Side-chain preferences of a minibinder against an AcrR family regulator

An arginine on a helix near the target's N-terminus is the most distinctive residue of this site, offering a binder both a positive charge and a long side chain to lie against. The target is an AcrR family transcriptional regulator from Nonomuraea, and the binder is an 87-residue minibinder with an N-terminal loop and two helices. All structures and effects here come from computational assessment of the interface, not from experiment.

Target sequence: MDHRLIQAALECIATYGYRKTSLSDVAAKAGVSRATVYRAFGSKDRMGELVVRHEGARFIEQIQEIFAAEEPPQEQIARSVEFALEFTGNHDVLQRMLMEEPEELFTMLIERPGHTAFITFLTEGMAPFLAAGPNAHLLRVTPEQAVEFTTRVILSLIAHPTTSLGGSAEIARFIWAAIGRPASPA

Starting binder: DEEEAKEFEELSKSQRKKFKAIWAKYEAKYLELVAQWKKDVADLYANTELGTQETQQGLLAAWRTFLRRVEASDAEEDAEIDVVQAE

Folding the sequences together gives this model.
Amino acid sequence: MDHRLIQAALECIATYGYRKTSLSDVAAKAGVSRATVYRAFGSKDRMGELVVRHEGARFIEQIQEIFAAEEPPQEQIARSVEFALEFTGNHDVLQRMLMEEPEELFTMLIERPGHTAFITFLTEGMAPFLAAGPNAHLLRVTPEQAVEFTTRVILSLIAHPTTSLGGSAEIARFIWAAIGRPASPA
Amino acid sequence: DEEEAKEFEELSKSQRKKFKAIWAKYEAKYLELVAQWKKDVADLYANTELGTQETQQGLLAAWRTFLRRVEASDAEEDAEIDVVQAE
């Protein structure tokens, strides 16, 4: 897939919103024929799926790098919270959709019949990674449950950033208290 | 979406059928690449000869290999689409 077509789609969605973006808009933005975009994407629905895969792959790679660092689990979670909030806050499409099309974003990110929600995609991508990691024995829930719980907390913070829970370190402490064993006195 | 339907309908019936088959083929390929990535992850921590740092390096490499394979699969799809378009 030409990254220029994905970038053009992102720019159109940021400008017009997901509902109002057409493949013709993307073609105009990318400087290519409508037929070229149609052949690349097939449909607007497939375009949306490919965009989510592209952006999701970027996001997942960064989370994996955080969990590959030699850090205590609470620090890894805190950095994941910080990264997720920064990624969302700096993302023109996500900000446009949060502001103007939250129902479309909610449907794409959480759950809808017949589709793989972002939370499911992230859980499938991260749970084996967590299970293979050096901190797996510290989990008191399944890796799938740990990813799901953490993701649900972060999604709530994305939707409502104002919180009395504290900063990322304090939020990570709440999350770890739910999913992990108490730290050894060491 | 009405504009998308109109553009798609202007293709020949033969081309539309072939494009839909290509898109379906490469969607299935994507799912196979996801499954291969999951297997590569499982193989990494099943390897009892790897230390923690080697396993972490392997996990990062496995994700990057998956992304490269997806990129290659997309290029193959584009090539198949180009052949149908040239017919």

That arginine is target R39, and in the starting design it touches binder F19, W23, I81 and Q85. Each variant is made from, and compared with, the best design so far, which I call the template. Edits are always in the binder.

Y30Q, in the first helix, ranks worse than the starting design. The tyrosine lies against target R53, while the glutamine variant cannot be placed on the target with confidence. An aromatic ring gives an arginine a broad face to rest on, which a flexible amide probably cannot replace.

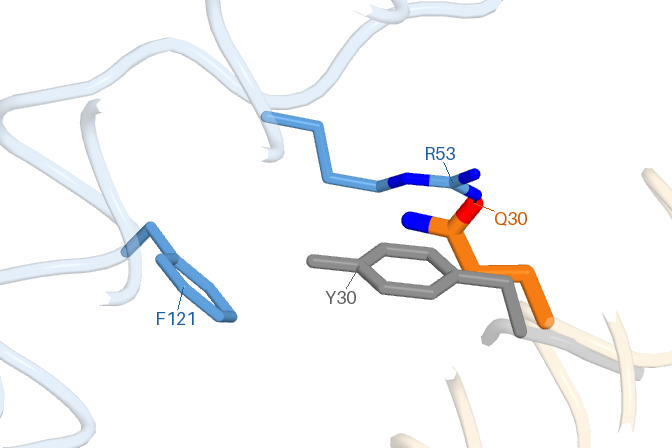
Y30Q near target R53 and F121, with the old side chain in gray, the new one in orange and target residues in blue. Dashes in these pictures mark polar contacts in a single prediction; the text counts only contacts that most of the models share.

Q85E, at the end of the second helix, leaves the ranking about where it was. The glutamine hydrogen-bonds to target R39, and the glutamate stays against that arginine and forms a salt bridge instead. At a presumably exposed helix end, one polar interaction may be worth about as much as the other. The template keeps Q85.

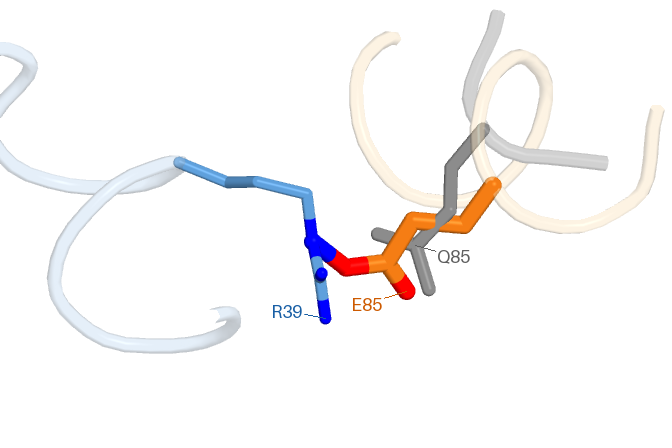
Q85E beside target R39.

With R64K, in the second helix, predicted binding is essentially unchanged. The arginine forms salt bridges with target E61 and E65, whereas the lysine pairs with E65 and still touches E61. Either positive side chain seems to suit this acidic patch, and R64 stays.

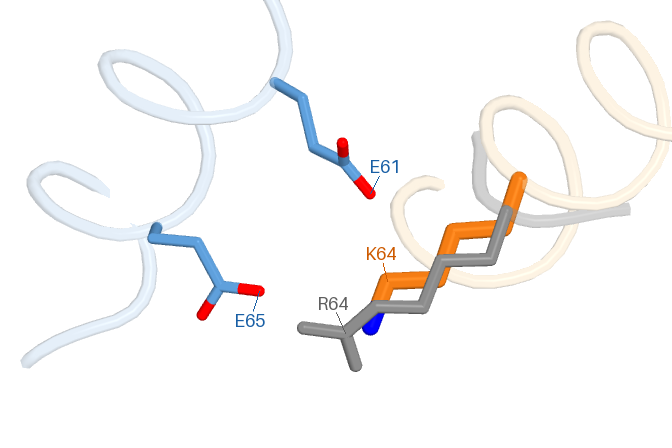
R64K with target E61 and E65.

E27H and Y30R, made together in the first helix, rank far worse. In the template both positions engage target R53, the glutamate by charge and the tyrosine by packing, and the variant has no reliable placement. Removing a negative partner while bringing a positive charge near R53 is plausibly unfavorable, though the two effects cannot be separated here.

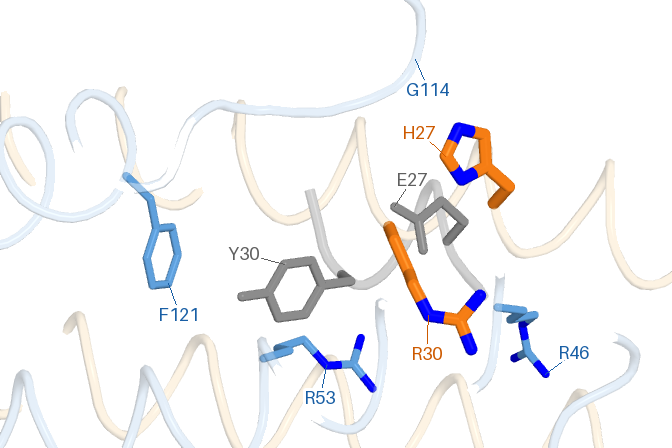
Y30R and E27H among target R46, R53, G114 and F121.

F19I makes the modelled interaction weaker. The phenylalanine, early in the first helix, rests on target R39, and the isoleucine model is too uncertain to read contacts from. Since isoleucine is also hydrophobic, the likely loss is the reach and flat face of the ring.

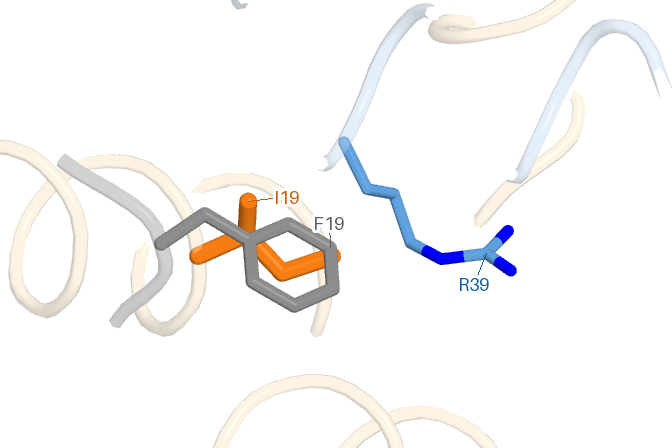
F19I next to target R39.

Combining E4M in the N-terminal loop with L59W in the second helix is computed to be strongly unfavorable. Binder E4 touches target L23 and K44 and hydrogen-bonds to the K44 backbone, while binder L59 sits against target F129. No dependable arrangement emerges for the variant. Methionine gives up the carboxylate and tryptophan may be too bulky, but either edit or both could be responsible.

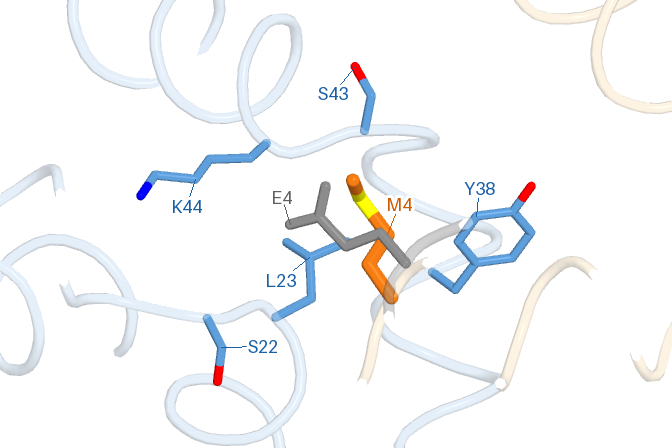
E4M with target L23, Y38 and K44 nearby.

For R64M, predicted binding is weaker. Methionine cannot make the arginine's salt bridges to target E61 and E65, and the complex is no longer modelled with confidence. Because lysine is tolerated here and a similarly long neutral side chain is not, the positive charge appears to be what matters.

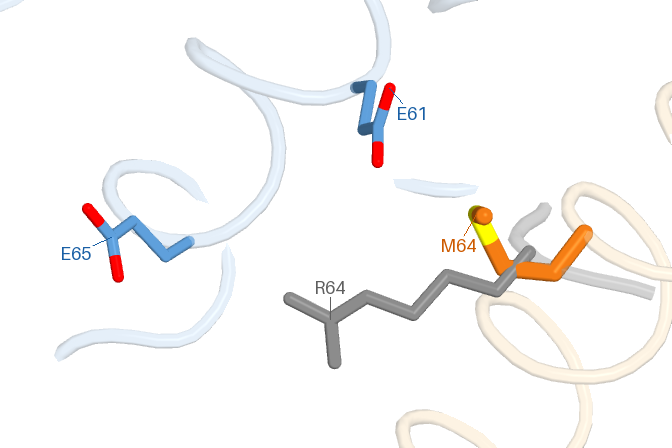
R64M opposite target E61 and E65.

Y45L, late in the first helix, ranks better and becomes the template. The tyrosine touches target A131, whereas the leucine settles against target P128. Proline and alanine present a nonpolar surface with no side-chain partner for a hydroxyl, so a compact aliphatic residue may fit it more comfortably.

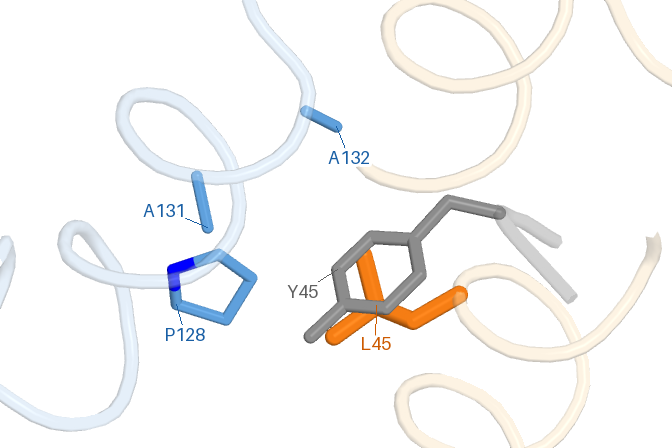
Y45L by target P128, A131 and A132.

With W63F, in the second helix, the modelled interaction gets stronger, and the edit joins Y45L in the template. The tryptophan contacts target A57, I60, E61, Q64 and F121, and the phenylalanine keeps all but A57. In the loop between the binder's helices, L50 now touches target A132 and G51 makes a backbone hydrogen bond to it, although some contacts go, including that of binder L45 with target P128. My inference is that the smaller ring still fills this spot while letting the loop seat closer.

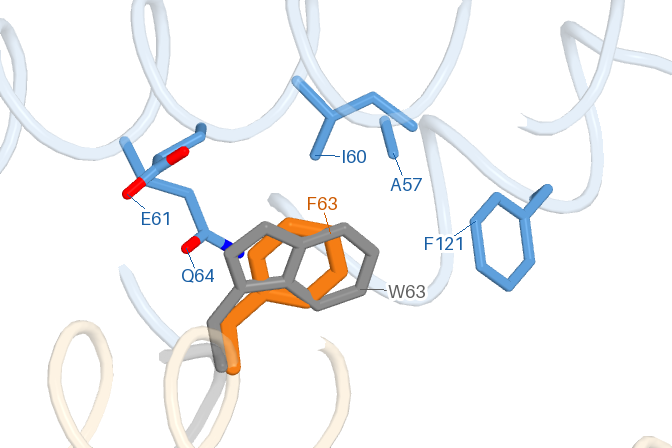
W63F surrounded by target A57, I60, E61, Q64 and F121.

E4P with E7D, both in the N-terminal loop, ranks about the same and is not carried forward. In the current template, binder E4 touches target L23, and binder E7 pairs with target R34 and leans on Y38. Neither replacement keeps a consistent contact. Losing these interactions at no evident cost suggests that these two side chains contribute little.

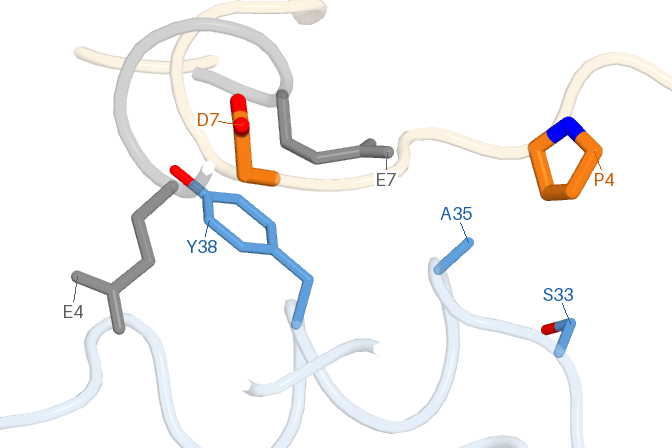
E4P and E7D near target S33, A35 and Y38, with the old binder laid onto the new pose.

Y30D makes predicted binding much weaker. The aspartate forms a salt bridge with target R53, where the tyrosine had packed, but binder E27 loses its own bridge to that arginine. Binder W23 also leaves target R46, and binder W37 leaves target F121. The new charge pair seems merely to displace an existing one, at the price of the ring and of packing along the helix.

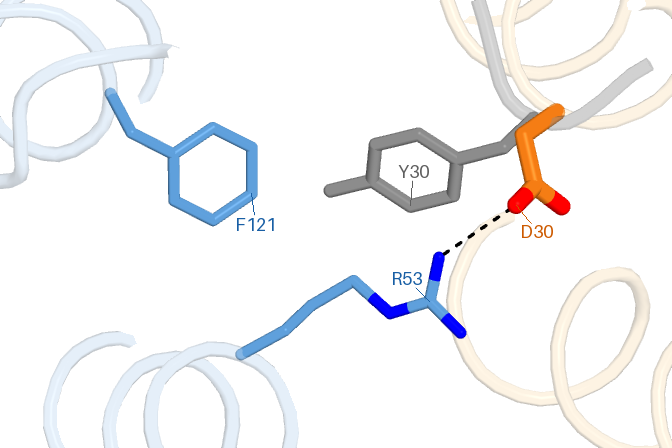
Y30D alongside target R53 and F121.

L11V in the N-terminal loop and I81L in the second helix are together computed to be favorable, and both enter the template. The valine keeps the old leucine's contact with target Y38 and adds A35, while position 81 rests on target R39 before and after. Binder F8 also reaches target L23, and binder R16 and F19 reach target Y38. A shorter side chain at 11 may let this region close around the tyrosine, but neither edit is tested alone, so the credit belongs to the pair.

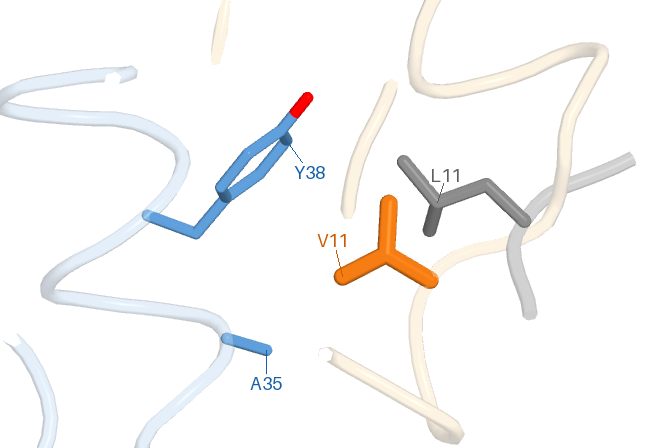
L11V beside target A35 and Y38.

The variant carrying K6R in the N-terminal loop and E71P in the second helix ranks far worse. Position 6 has no lasting target contact with either residue. Binder E71 hydrogen-bonds to target H3, which the proline does not, and nearby binder D74 loses its packing against target M1. Proline lacks the backbone NH that a helix needs, making it the likelier cause, though this variant does not isolate it.

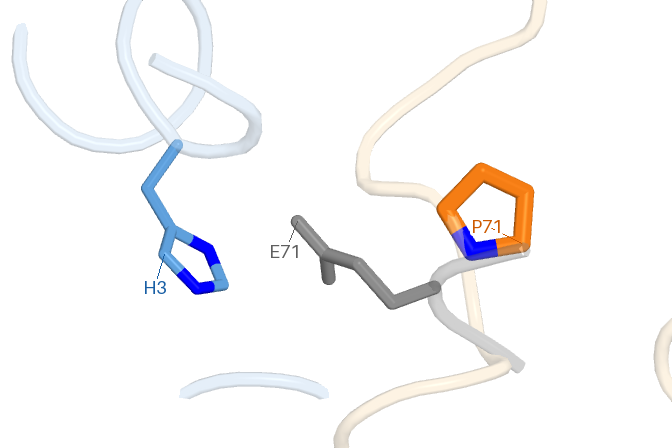
E71P near target H3.

With F19K, the modelled interaction gets much weaker. The phenylalanine now lies against both target Y38 and R39, and the lysine holds on to neither. Binder F8 also loses target L23, and binder V11 loses target A35 and Y38. Along with F19I, this points to a need for the ring, and a positive charge near R39 may add to the penalty.

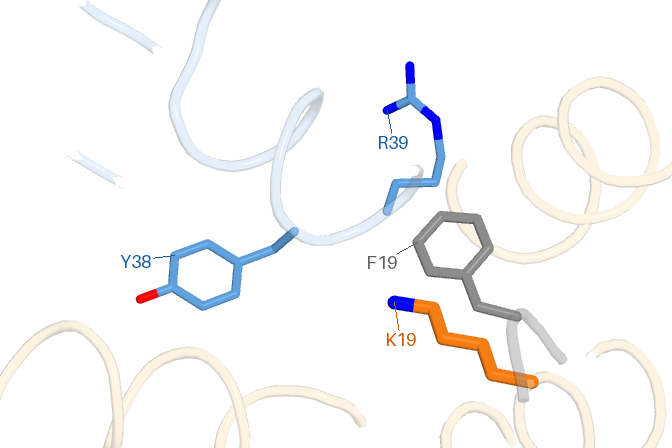
F19K with target Y38 and R39.

Y30E plus D82W, one in each helix, is computed to be highly unfavorable. Much as with Y30D, the glutamate bridges to target R53 while binder E27 gives up that partner, here turning to target R46. At position 82, a salt bridge with target R39 becomes a packing contact. The resemblance to Y30D makes position 30 a suspect, but the lost charge at 82 may contribute too.

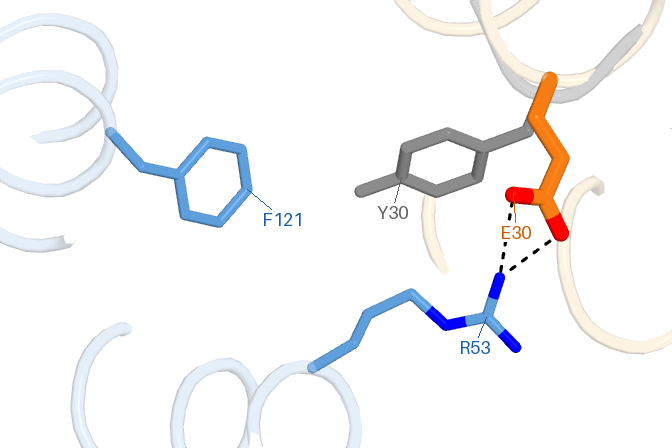
Y30E next to target R53 and F121.

F63L ranks far worse than the template. Leucine still touches target I60, E61 and Q64 but misses F121, which the phenylalanine reaches, and binder W37 comes away from target F121, E124 and G125. The residues tried here suggest a narrow size preference, with tryptophan larger than ideal and leucine too short to support the aromatic cluster around target F121.

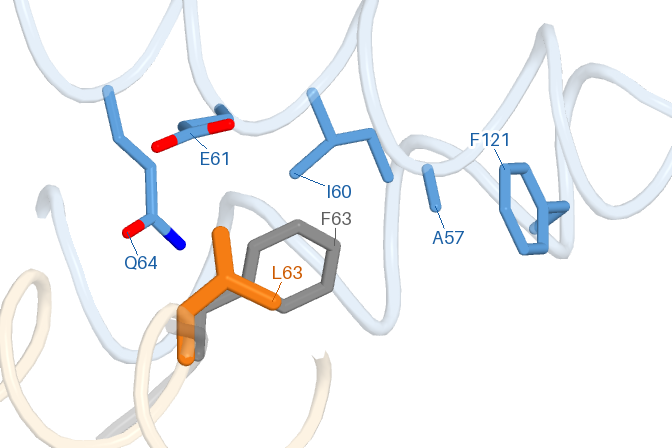
F63L among target A57, I60, E61, Q64 and F121.

When E77P and D78P are made together, predicted binding is far weaker. These second-helix acids form salt bridges with target R46 and R39 respectively, and neither proline keeps a stable contact. Binder W23 also stops packing against target R39. Adjacent prolines probably distort the helix as well as removing the charges, and those costs cannot be told apart.

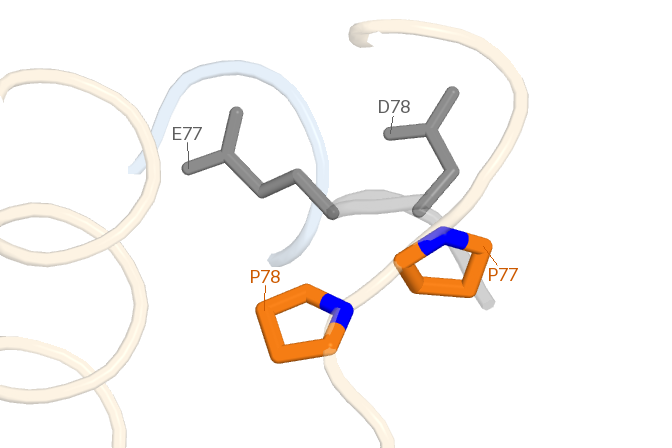
D78P and E77P, with the old binder laid onto the new pose and no target residue close enough to draw.

E27W weakens the modelled interaction. The glutamate's salt bridge with target R53 is gone, and the tryptophan only grazes target G114. A large ring seems to find too little surface at this point on the first helix to repay the lost charge pair, so the template keeps E27.

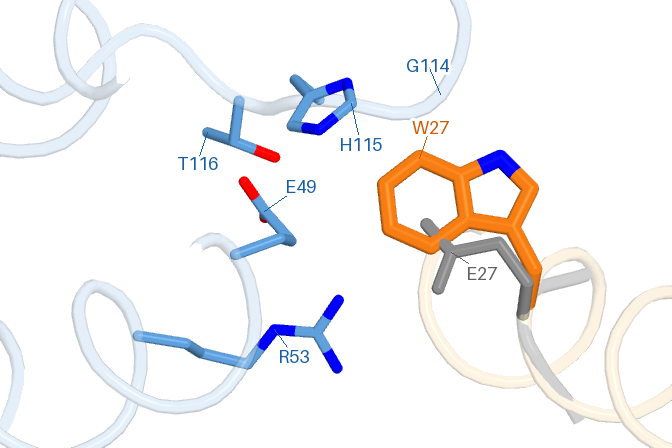
E27W near target E49, R53, G114, H115 and T116.

The best design overall carries L11V, Y45L, W63F and I81L. It ranks far better than the start, and its interface is predicted with confidence.

Final binder: DEEEAKEFEEVSKSQRKKFKAIWAKYEAKYLELVAQWKKDVADLLANTELGTQETQQGLLAAFRTFLRRVEASDAEEDAELDVVQAE

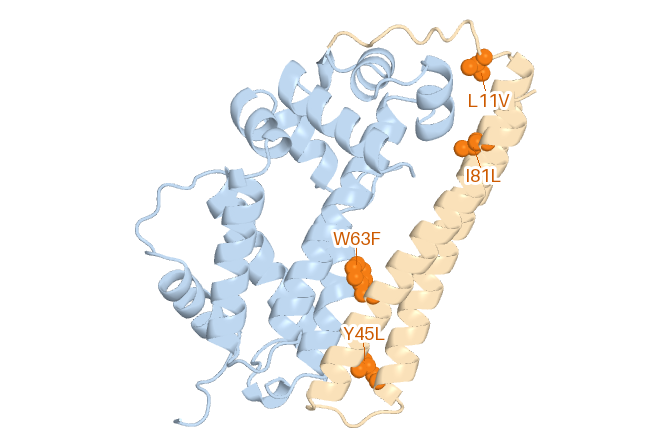
The whole final complex, with the target in pale blue, the binder in pale orange and side chains that differ from the start as orange spheres.

The predictions favor a binder that brings aromatic rings to the target's arginines and to its F121 patch. That means phenylalanine at binder position 19 against target Y38 and R39, tyrosine at 30 against target R53, and phenylalanine at 63, ahead of tryptophan or leucine, against target I60 and F121. Binder W23 and W37 also sit in the modelled interface, though no variant tests them. Aliphatic side chains are favored elsewhere, with leucine at 45 and, as a pair, valine at 11 and leucine at 81.

For charge, the models favor an acid at binder position 27 for target R53, and arginine or lysine at 64 for the patch formed by target E61 and E65. The binder acids at 77, 78 and 82 complement target R46 and R39, although their individual worth is untested, while positions 4, 7 and 85 tolerate at least some change. The things to avoid are prolines within the second helix, non-aromatic residues at 19 or 63, and trading the ring at 30 for a polar or charged side chain, even one that makes a salt bridge of its own.